Client: The target is a bacterial acylphosphatase: MDREVEEKPVRAHVVAQGRVQGVGFRVFLQSQAIRHGLSGWVRNLPDGRIETEVQGTAVLVDAFIQAVKRGPSLARVQDIEVEWIDPGSQGSSDFIIFTGSG

The starting design is a 79-residue minibinder: MSKEVVEDIKEDLIQMVKDVRKEGKDKKLEKAVLEFIKENLKFAKAVIPKSPAAEKAFEKEAKKFKKALLKLYKEELKK

Folding the sequences together gives this model.
């Protein structure tokens, strides 16, 4: 028991499809991220999907991914795609909602 | 509520109204709008500070915002 190295964060890129726009998904995910101290962002894609990146501890990022699979009550999530990516040199600790076609 | 959350909820509401109308389910629309507003305000409330002052301020703001969202919904119906 000699692991004194600080646990490094993980980062996931997640895309969800189904009835996932116009159902409050972005505010739902922001509330989940803030509650767990996770950073990242979420946006609607032009093709009707939702896209998010989330960073934090492996346990809490996994909990966030489970929340994406479940969605808010008005959502119908049919499938998600998860890609684990490098955390990178993130300067922000916030979870940002991108509005519009940004 | 932050400006970004306010704009997100408005944008999402407009999209929901357009989608429901496109599907020809207009008679279910008002119920969906009310549920949407309730759910989004619940999510927004979940991240405010847990103090009586913050909760009272949120409830006052949420009441005004609900009225604005219902107005936005009715304006969208006219299109």
């Amino acid at each position: 028991m000699d692991r004194e190295v600080e646990e490094k964060p993980v980062r996931a890129h997640v895309v969800a499809q189904g009835r996932v726009q116009g159902v409050g998904f972005r505010v739902f995910l922001q509330s989940q991220a803030i509650r767990h101290g996770l950073s990242g962002w979420v946006r609607n894609l032009p093709d009707g999907r939702i896209e998010t990146e989330v960073q934090g501890t492996a346990v809490l990022v996994d909990a966030f991914i489970q929340a994406v699979k479940r969605g808010p009550s008005l959502a119908r999530v049919q499938d998600i795609e998860v890609e684990w990516i490098d955390p990178g040199s993130q300067g922000s600790s916030d979870f940002i909602i991108f509005t519009g076609s940004g | 509520m932050s400006k970004e959350v306010v704009e997100d909820i408005k944008e999402d509401l407009i999209q929901m109204v357009k989608d429901v109308r496109k599907e020809g389910k207009d008679k279910k629309l008002e119920k969906a709008v009310l549920e949407f507003i309730k759910e989004n305000l619940k999510f927004a409330k979940a991240v405010i500070p847990k103090s009586p002052a913050a909760e009272k301020a949120f409830e006052k703001e949420a009441k005004k915002f609900k009225k604005a969202l219902l107005k936005l919904y009715k304006e969208e119906l006219k299109k």

How does it sit?

Consultant: Every structure and binding effect here is a prediction from assessing modelled interfaces, with nothing measured. On the binder's first helix, Asp8, Glu11 and Asp12 form salt bridges with target Arg26. Asp12 also hydrogen-bonds to the target's loop backbone at Gly22 and Gly24, and binder Glu23 pairs with target Arg19. On the second helix, Phe36 rests against target Val23 and Leu74, Phe43 against target Val27, Phe28 and Pro72, and Val47 against a target helix.

Client: The first trial is Asp19Leu, at a binder residue that only grazes target Gln21. What happens?

Consultant: There is a large predicted loss, and the starting design remains the incumbent. The variant cannot be placed reliably on the target, and so faint an original contact doesn't explain why.

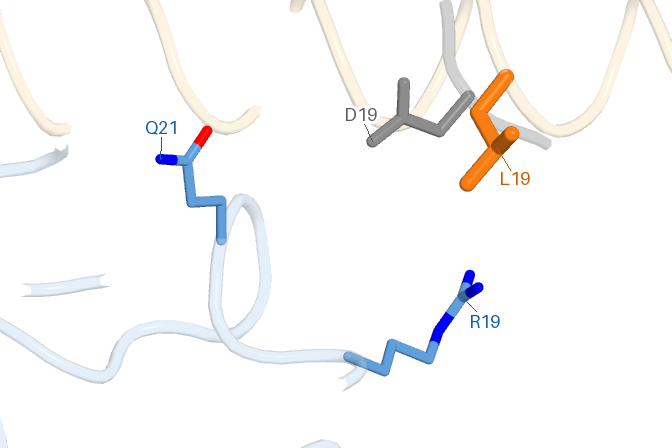
Asp19Leu is overlaid on the earlier pose near target Arg19 and Gln21, with the old side chain gray, the new one orange and target residues blue. These views use one predicted model apiece and draw its polar contacts as dashes; some don't hold up in repeat predictions, and the text doesn't count them.

Client: What about Val5Glu? The valine lightly touches target Val27, Gln30 and Ile97.

Consultant: Predicted affinity is lower, so valine stays. Glu5 still brushes Val27 and Gln30 but not Ile97, and binder Met16 stops packing against target Gly22. A charge may be poorly suited to this partly nonpolar patch.

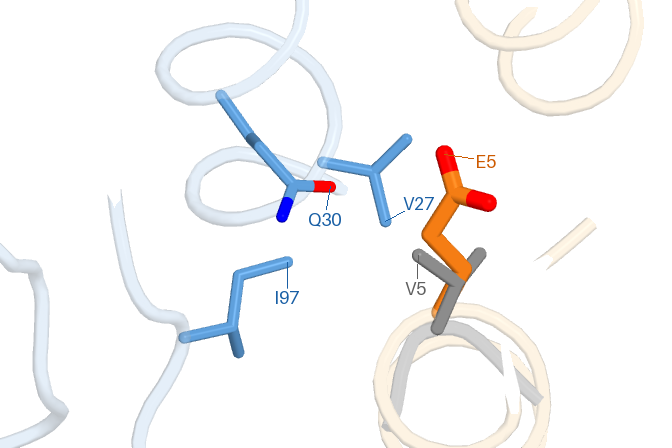
Val5Glu is shown with target Val27, Gln30 and Ile97.

Client: And Val47Met, where the valine lies against target Ser31 and Ile34?

Consultant: Computed binding goes up, making this the incumbent. Met47 keeps those contacts and adds target Gln30, probably because its longer, flexible side chain covers more of the helix surface.

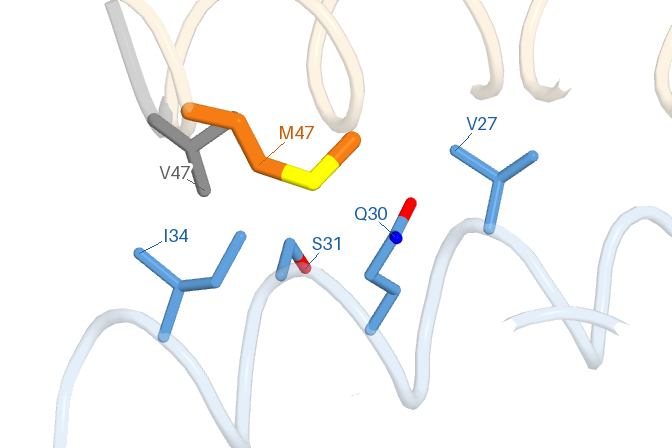
Val47Met is shown with target Val27, Gln30, Ser31 and Ile34.

Client: Next come Val5Arg and Asp12Leu together. Val5 skims target Val27 and Gln30, while Asp12 engages target Gly22, Gly24 and Arg26.

Consultant: The predicted effect is strongly negative, and neither is kept. No dependable binding pose emerges. Leucine cannot reproduce aspartate's hydrogen bonds or salt bridge, which is a plausible cause, though Arg5 may contribute too.

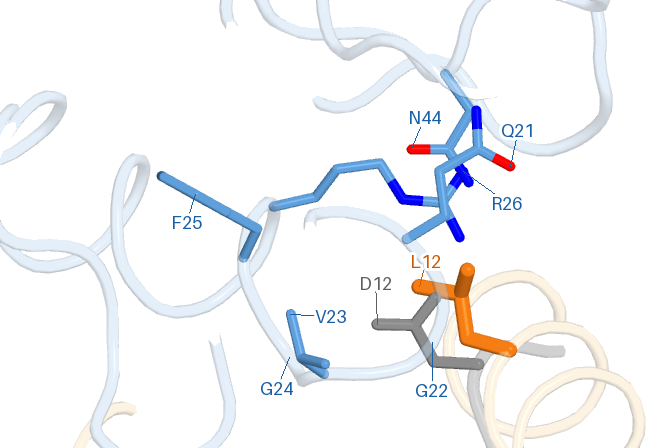
Asp12Leu is overlaid on the earlier pose, with target Gly22, Gly24 and Arg26 among the residues drawn.

Client: How does Met16Leu fare? The methionine sits against target Gly22.

Consultant: It brings a predicted gain and is carried forward. Leu16 makes only light contact with target Arg19, Gly22 and Leu74, and binder Lys25 is no longer close to the like-charged Arg19. Reduced repulsion or a more compact side chain might help, but the contacts don't settle it.

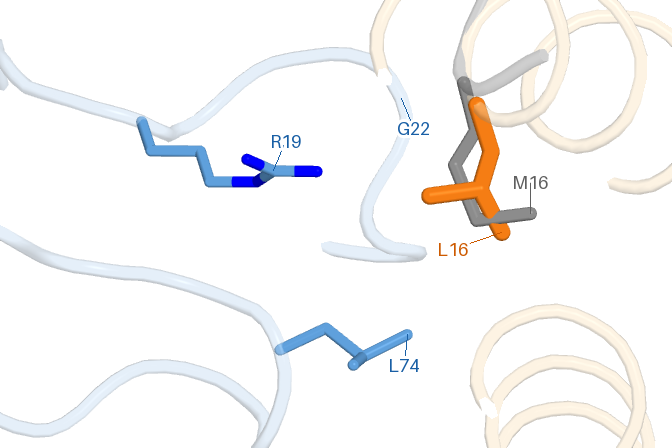
Met16Leu appears beside target Arg19, Gly22 and Leu74.

Client: Binder Glu11 has a salt bridge with target Arg26. What does Glu11Tyr do?

Consultant: Predicted affinity is about the same, so the incumbent stands. Tyr11 just reaches target Arg26, Asn44 and Ser101, and binder Ile9 loses its packing against target Val27. This bridge seems dispensable, perhaps because binder Asp8 and Asp12 remain to balance the arginine.

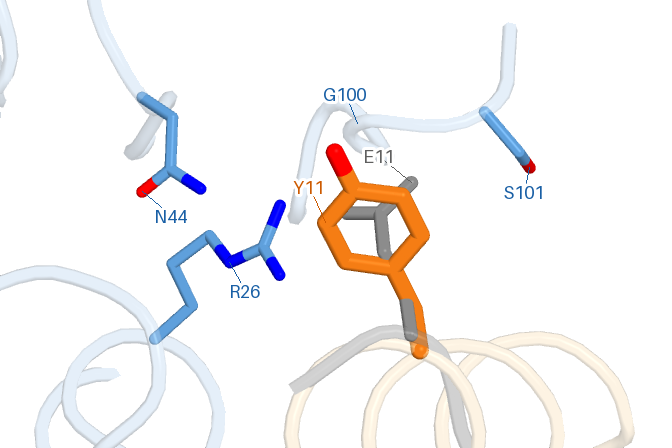
Glu11Tyr is shown with target Arg26, Asn44, Gly100 and Ser101.

Client: What of Phe43Tyr with Met47Val? Phe43 contacts target Val27, Phe28 and Pro72, and Met47 covers target Gln30, Ser31 and Ile34.

Consultant: Computed binding goes down, and the pair is dropped. Tyr43 keeps the ring's partners, but Val47 gives up Gln30. Binder Val5 and Ile9 lose their packing against Val27, and a hydrogen bond from binder Glu39 to the target Ser73 backbone disappears, although binder Glu11 gains one to the target Gly100 backbone. Undoing the favorable methionine could account for the result, so tyrosine's own effect is unclear.

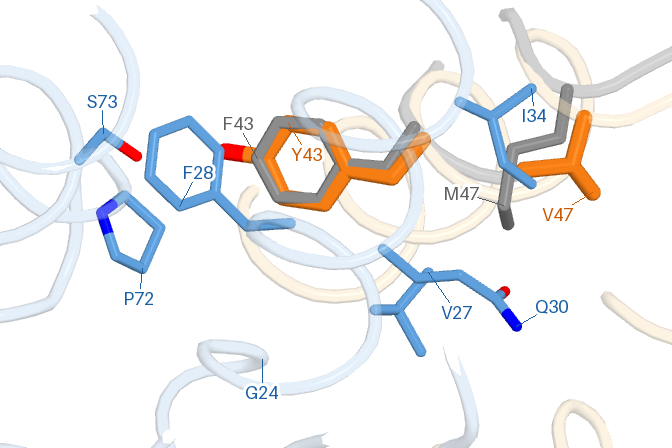
Phe43Tyr and Met47Val appear with target residues including Val27, Phe28, Gln30, Ile34 and Pro72.

Client: Another trial combines Asp8Ala and Val20Tyr. Asp8 bridges to target Arg26 and packs against it, Val27 and Ile97; Val20 grazes target Arg19.

Consultant: Predicted affinity is higher, and both substitutions join the incumbent. Ala8 lightly touches the aspartate's partners and target Thr99, while Tyr20 brushes target Arg19 and Leu74. Binder Glu7 and Glu11 now rest against Thr99, and Glu11 hydrogen-bonds to the target Gly100 backbone. A smaller residue at position 8 may let that loop settle closer, but neither substitution can be credited alone.

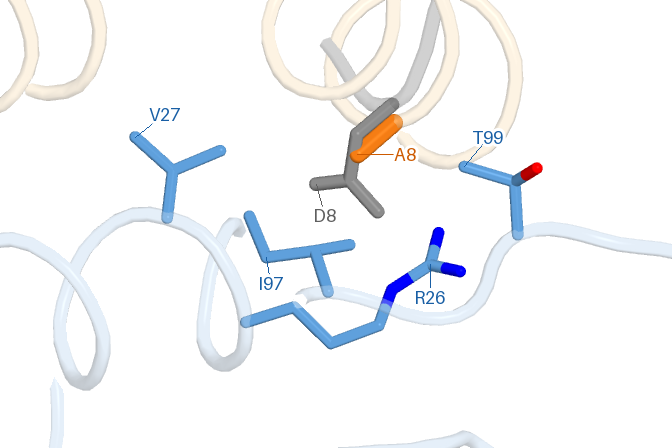
Asp8Ala is shown with target Arg26, Val27, Ile97 and Thr99.

Client: And Glu39Tyr? The glutamate lies against target Pro72 and Ser73, with hydrogen bonds to the serine's side chain and backbone.

Consultant: The predicted effect is roughly neutral, and Glu39 stays. Tyr39 only skims Ser73. Those hydrogen bonds may offer little net benefit, since water can satisfy the same groups.

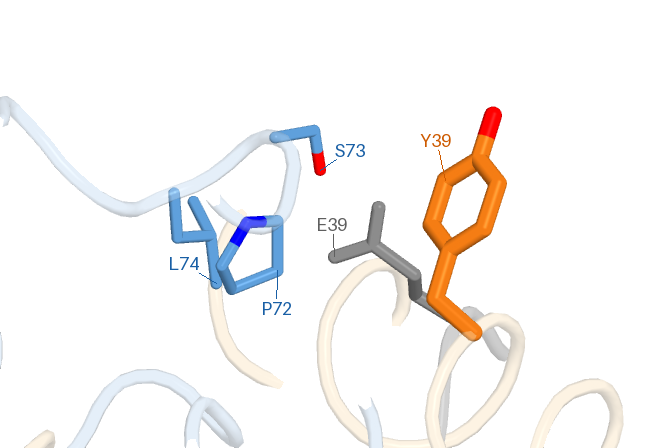
Glu39Tyr appears beside target Pro72, Ser73 and Leu74.

Client: Glu7Lys reverses the charge of a binder residue resting on target Thr99. What follows?

Consultant: Computed binding holds about level, leaving the incumbent in place. Lys7 keeps the Thr99 contact and adds a hydrogen bond to the target Gly100 backbone. With uncharged partners, the sign of the charge probably matters little.

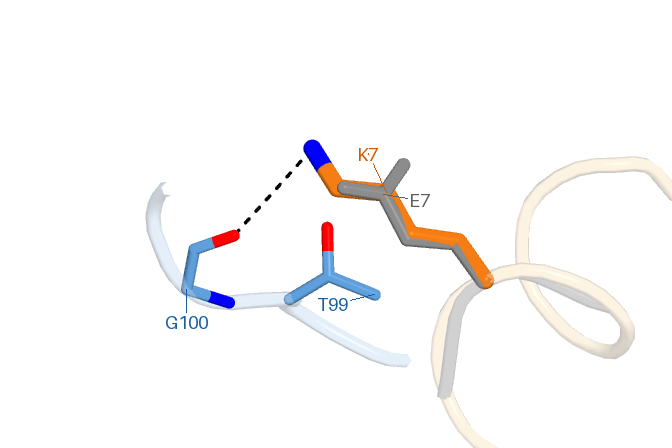
Glu7Lys is shown with target Thr99 and Gly100.

Client: What about Glu35Gly? Glu35 hydrogen-bonds to target Ser73 and leans on target Leu74.

Consultant: Predicted affinity hardly moves, and the substitution isn't adopted. Gly35 has no persistent contact with the target, which suggests that the glutamate's interactions with this loop contribute little.

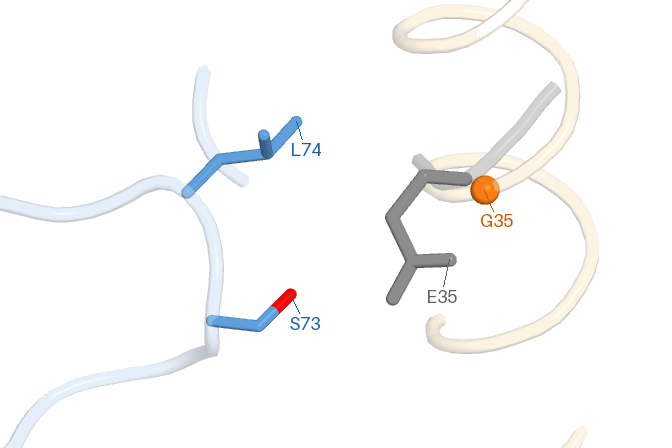
Glu35Gly appears beside target Ser73 and Leu74.

Client: Then there is Asp12Phe. In the incumbent, the aspartate sits on target Gly22, bonds to the Gly24 backbone and pairs with Arg26.

Consultant: Computed binding goes down sharply, so Asp12 is retained. The variant has no trustworthy placement. A small carboxylate can accept a backbone hydrogen bond while pairing with arginine; a bulky ring can do neither and probably crowds the loop. That reading also fits the earlier trial containing Asp12Leu.

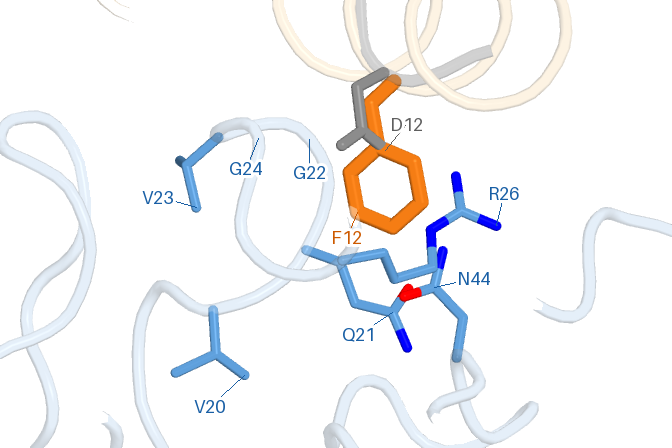
Asp12Phe is overlaid on the earlier pose, near target residues including Gly22, Gly24, Arg26 and Asn44.

Client: How does Glu7His compare, again replacing the glutamate against target Thr99?

Consultant: There is no clear predicted gain or loss, and Glu7 remains. His7 rests on Thr99 too, so this contact appears to accept quite different side chains.

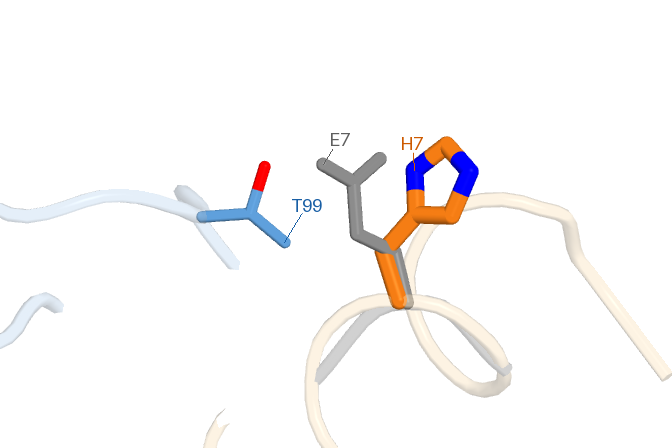
Glu7His is shown with target Thr99.

Client: What happens with Ala8Glu plus Glu11Leu? Ala8 grazes target Arg26, Val27, Ile97 and Thr99. Glu11 bridges to Arg26, contacts Thr99 and bonds to the target Gly100 backbone.

Consultant: The predicted effect is negative, and the incumbent is unchanged. Glu8 pairs with Arg26 and packs against Ile97 and Thr99, but Leu11 makes no lasting contact. Binder Glu7 also loses its packing with Thr99, as does binder Ile9 with Val27. Either added bulk at position 8 or the missing Glu11 contacts could be responsible, although tyrosine is tolerated at 11 in an earlier design.

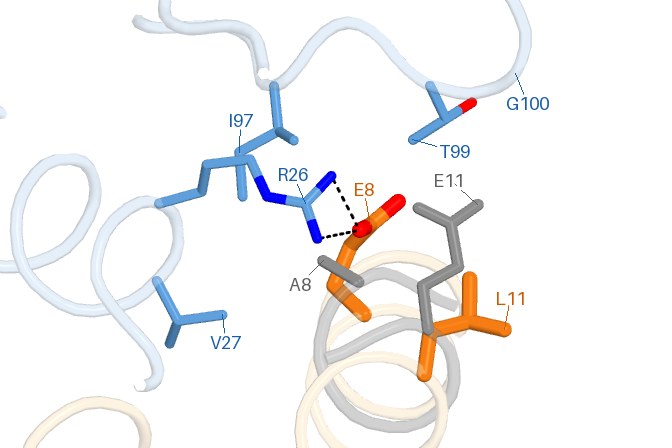
Ala8Glu and Glu11Leu appear with target Arg26, Val27, Ile97, Thr99 and Gly100.

Client: And Asn40Ala, where the asparagine faintly contacts target Val23, Gly24 and Val27?

Consultant: Computed binding is essentially unchanged, so Asn40 stays. Ala40 brushes only Val27, and the amide seems to add little.

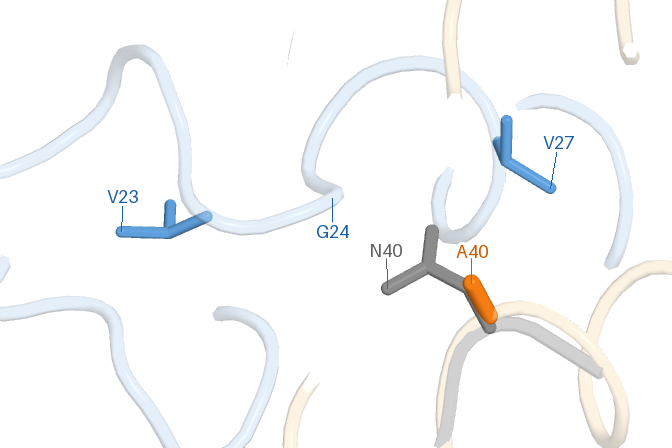
Asn40Ala is shown with target Val23, Gly24 and Val27.

Client: Binder Tyr20 lightly touches target Arg19 and Leu74. What does Tyr20Glu give?

Consultant: Much the same predicted affinity, and the tyrosine is kept. Glu20 forms a salt bridge with Arg19 while binder Glu23 loses its own, so the new pairing may simply replace the old. The aromatic ring doesn't look essential.

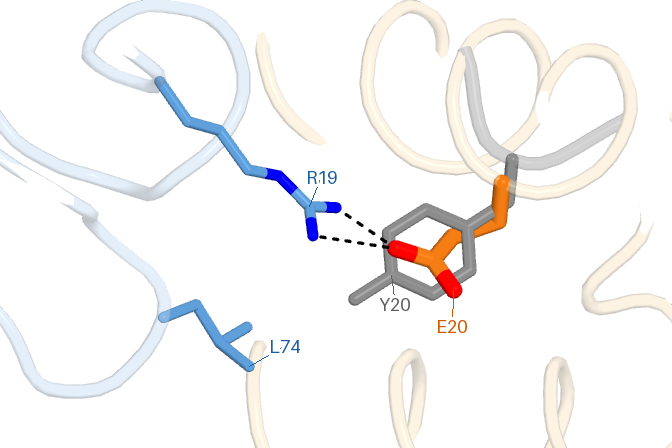
Tyr20Glu appears beside target Arg19 and Leu74.

Client: What about Ala8Glu with Met47Ala? Ala8 skims target Arg26, Val27, Ile97 and Thr99, and Met47 lies across target Gln30, Ser31 and Ile34.

Consultant: Together they give a predicted loss, and neither is carried forward. Glu8 bridges to Arg26 and packs against it and Ile97, while Ala47 scarcely reaches Ile34. Binder Ala46 picks up Ser31, but binder Glu7 and Glu11 lose their packing with Thr99, and binder Ile9 with Val27. Reduced helix coverage and crowding at position 8 are both plausible causes, and this trial cannot separate them.

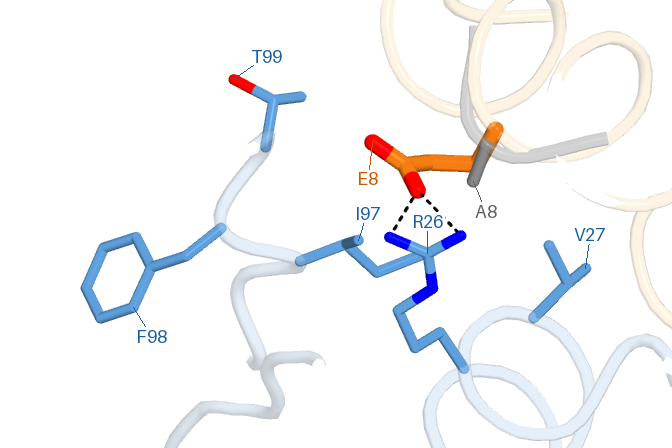
Ala8Glu is shown with target Arg26, Val27, Ile97, Phe98 and Thr99.

Client: And Glu39Val, replacing the glutamate that contacts target Pro72 and hydrogen-bonds to Ser73?

Consultant: The predicted effect is negligible, and the incumbent stands. Like the tyrosine, Val39 only grazes Ser73, again suggesting that those hydrogen bonds are optional.

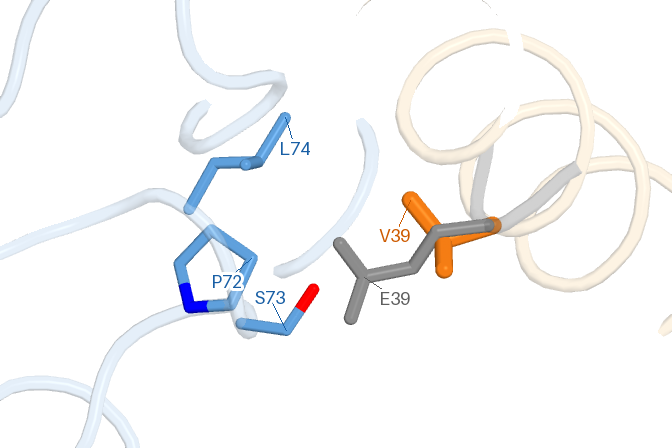
Glu39Val appears beside target Pro72, Ser73 and Leu74.

Client: Which design ranks best overall?

Consultant: The one carrying Asp8Ala, Met16Leu, Val20Tyr and Val47Met, with far higher predicted affinity than the start: MSKEVVEAIKEDLIQLVKDYRKEGKDKKLEKAVLEFIKENLKFAKAMIPKSPAAEKAFEKEAKKFKKALLKLYKEELKK

Its interface is modelled with confidence. Here binder Leu16 packs against target Leu74, while binder Lys25 is again near target Arg19, which makes relief of that repulsion a doubtful explanation for the leucine's benefit.

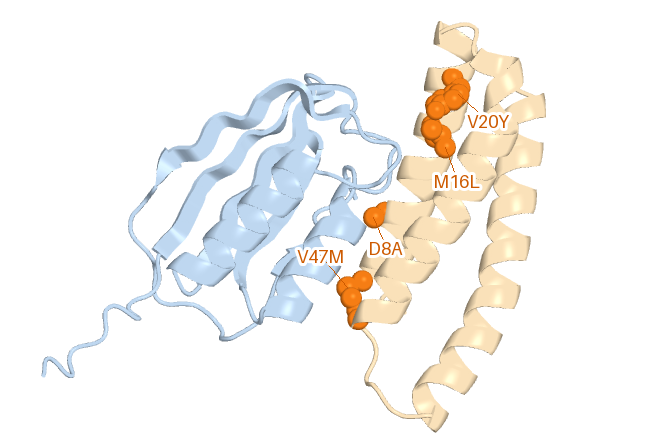
The final complex shows the target in pale blue and the binder in pale orange, with side chains that differ from the start as orange spheres.

Client: So what does this target want from a binder?

Consultant: The predictions favor aspartate at binder position 12, meeting the target's Gly22 to Gly24 loop and Arg26. They also favor keeping binder Asp19, for reasons the contacts don't reveal. Position 47 suits a long nonpolar side chain such as methionine across target Gln30, Ser31 and Ile34, and position 16 prefers leucine to methionine. Binder Phe36 and Phe43 cover nonpolar target surface, though neither is varied alone. A small residue at position 8 looks favorable, on evidence from paired substitutions only.

Binder positions 7, 11, 20, 35, 39 and 40 tolerate the single substitutions tried, and a new salt bridge or hydrogen bond need not raise predicted affinity. The predictions argue against bulky nonpolar residues at 12, leucine at 19 and glutamate at 5, and against shortening the side chain at 47.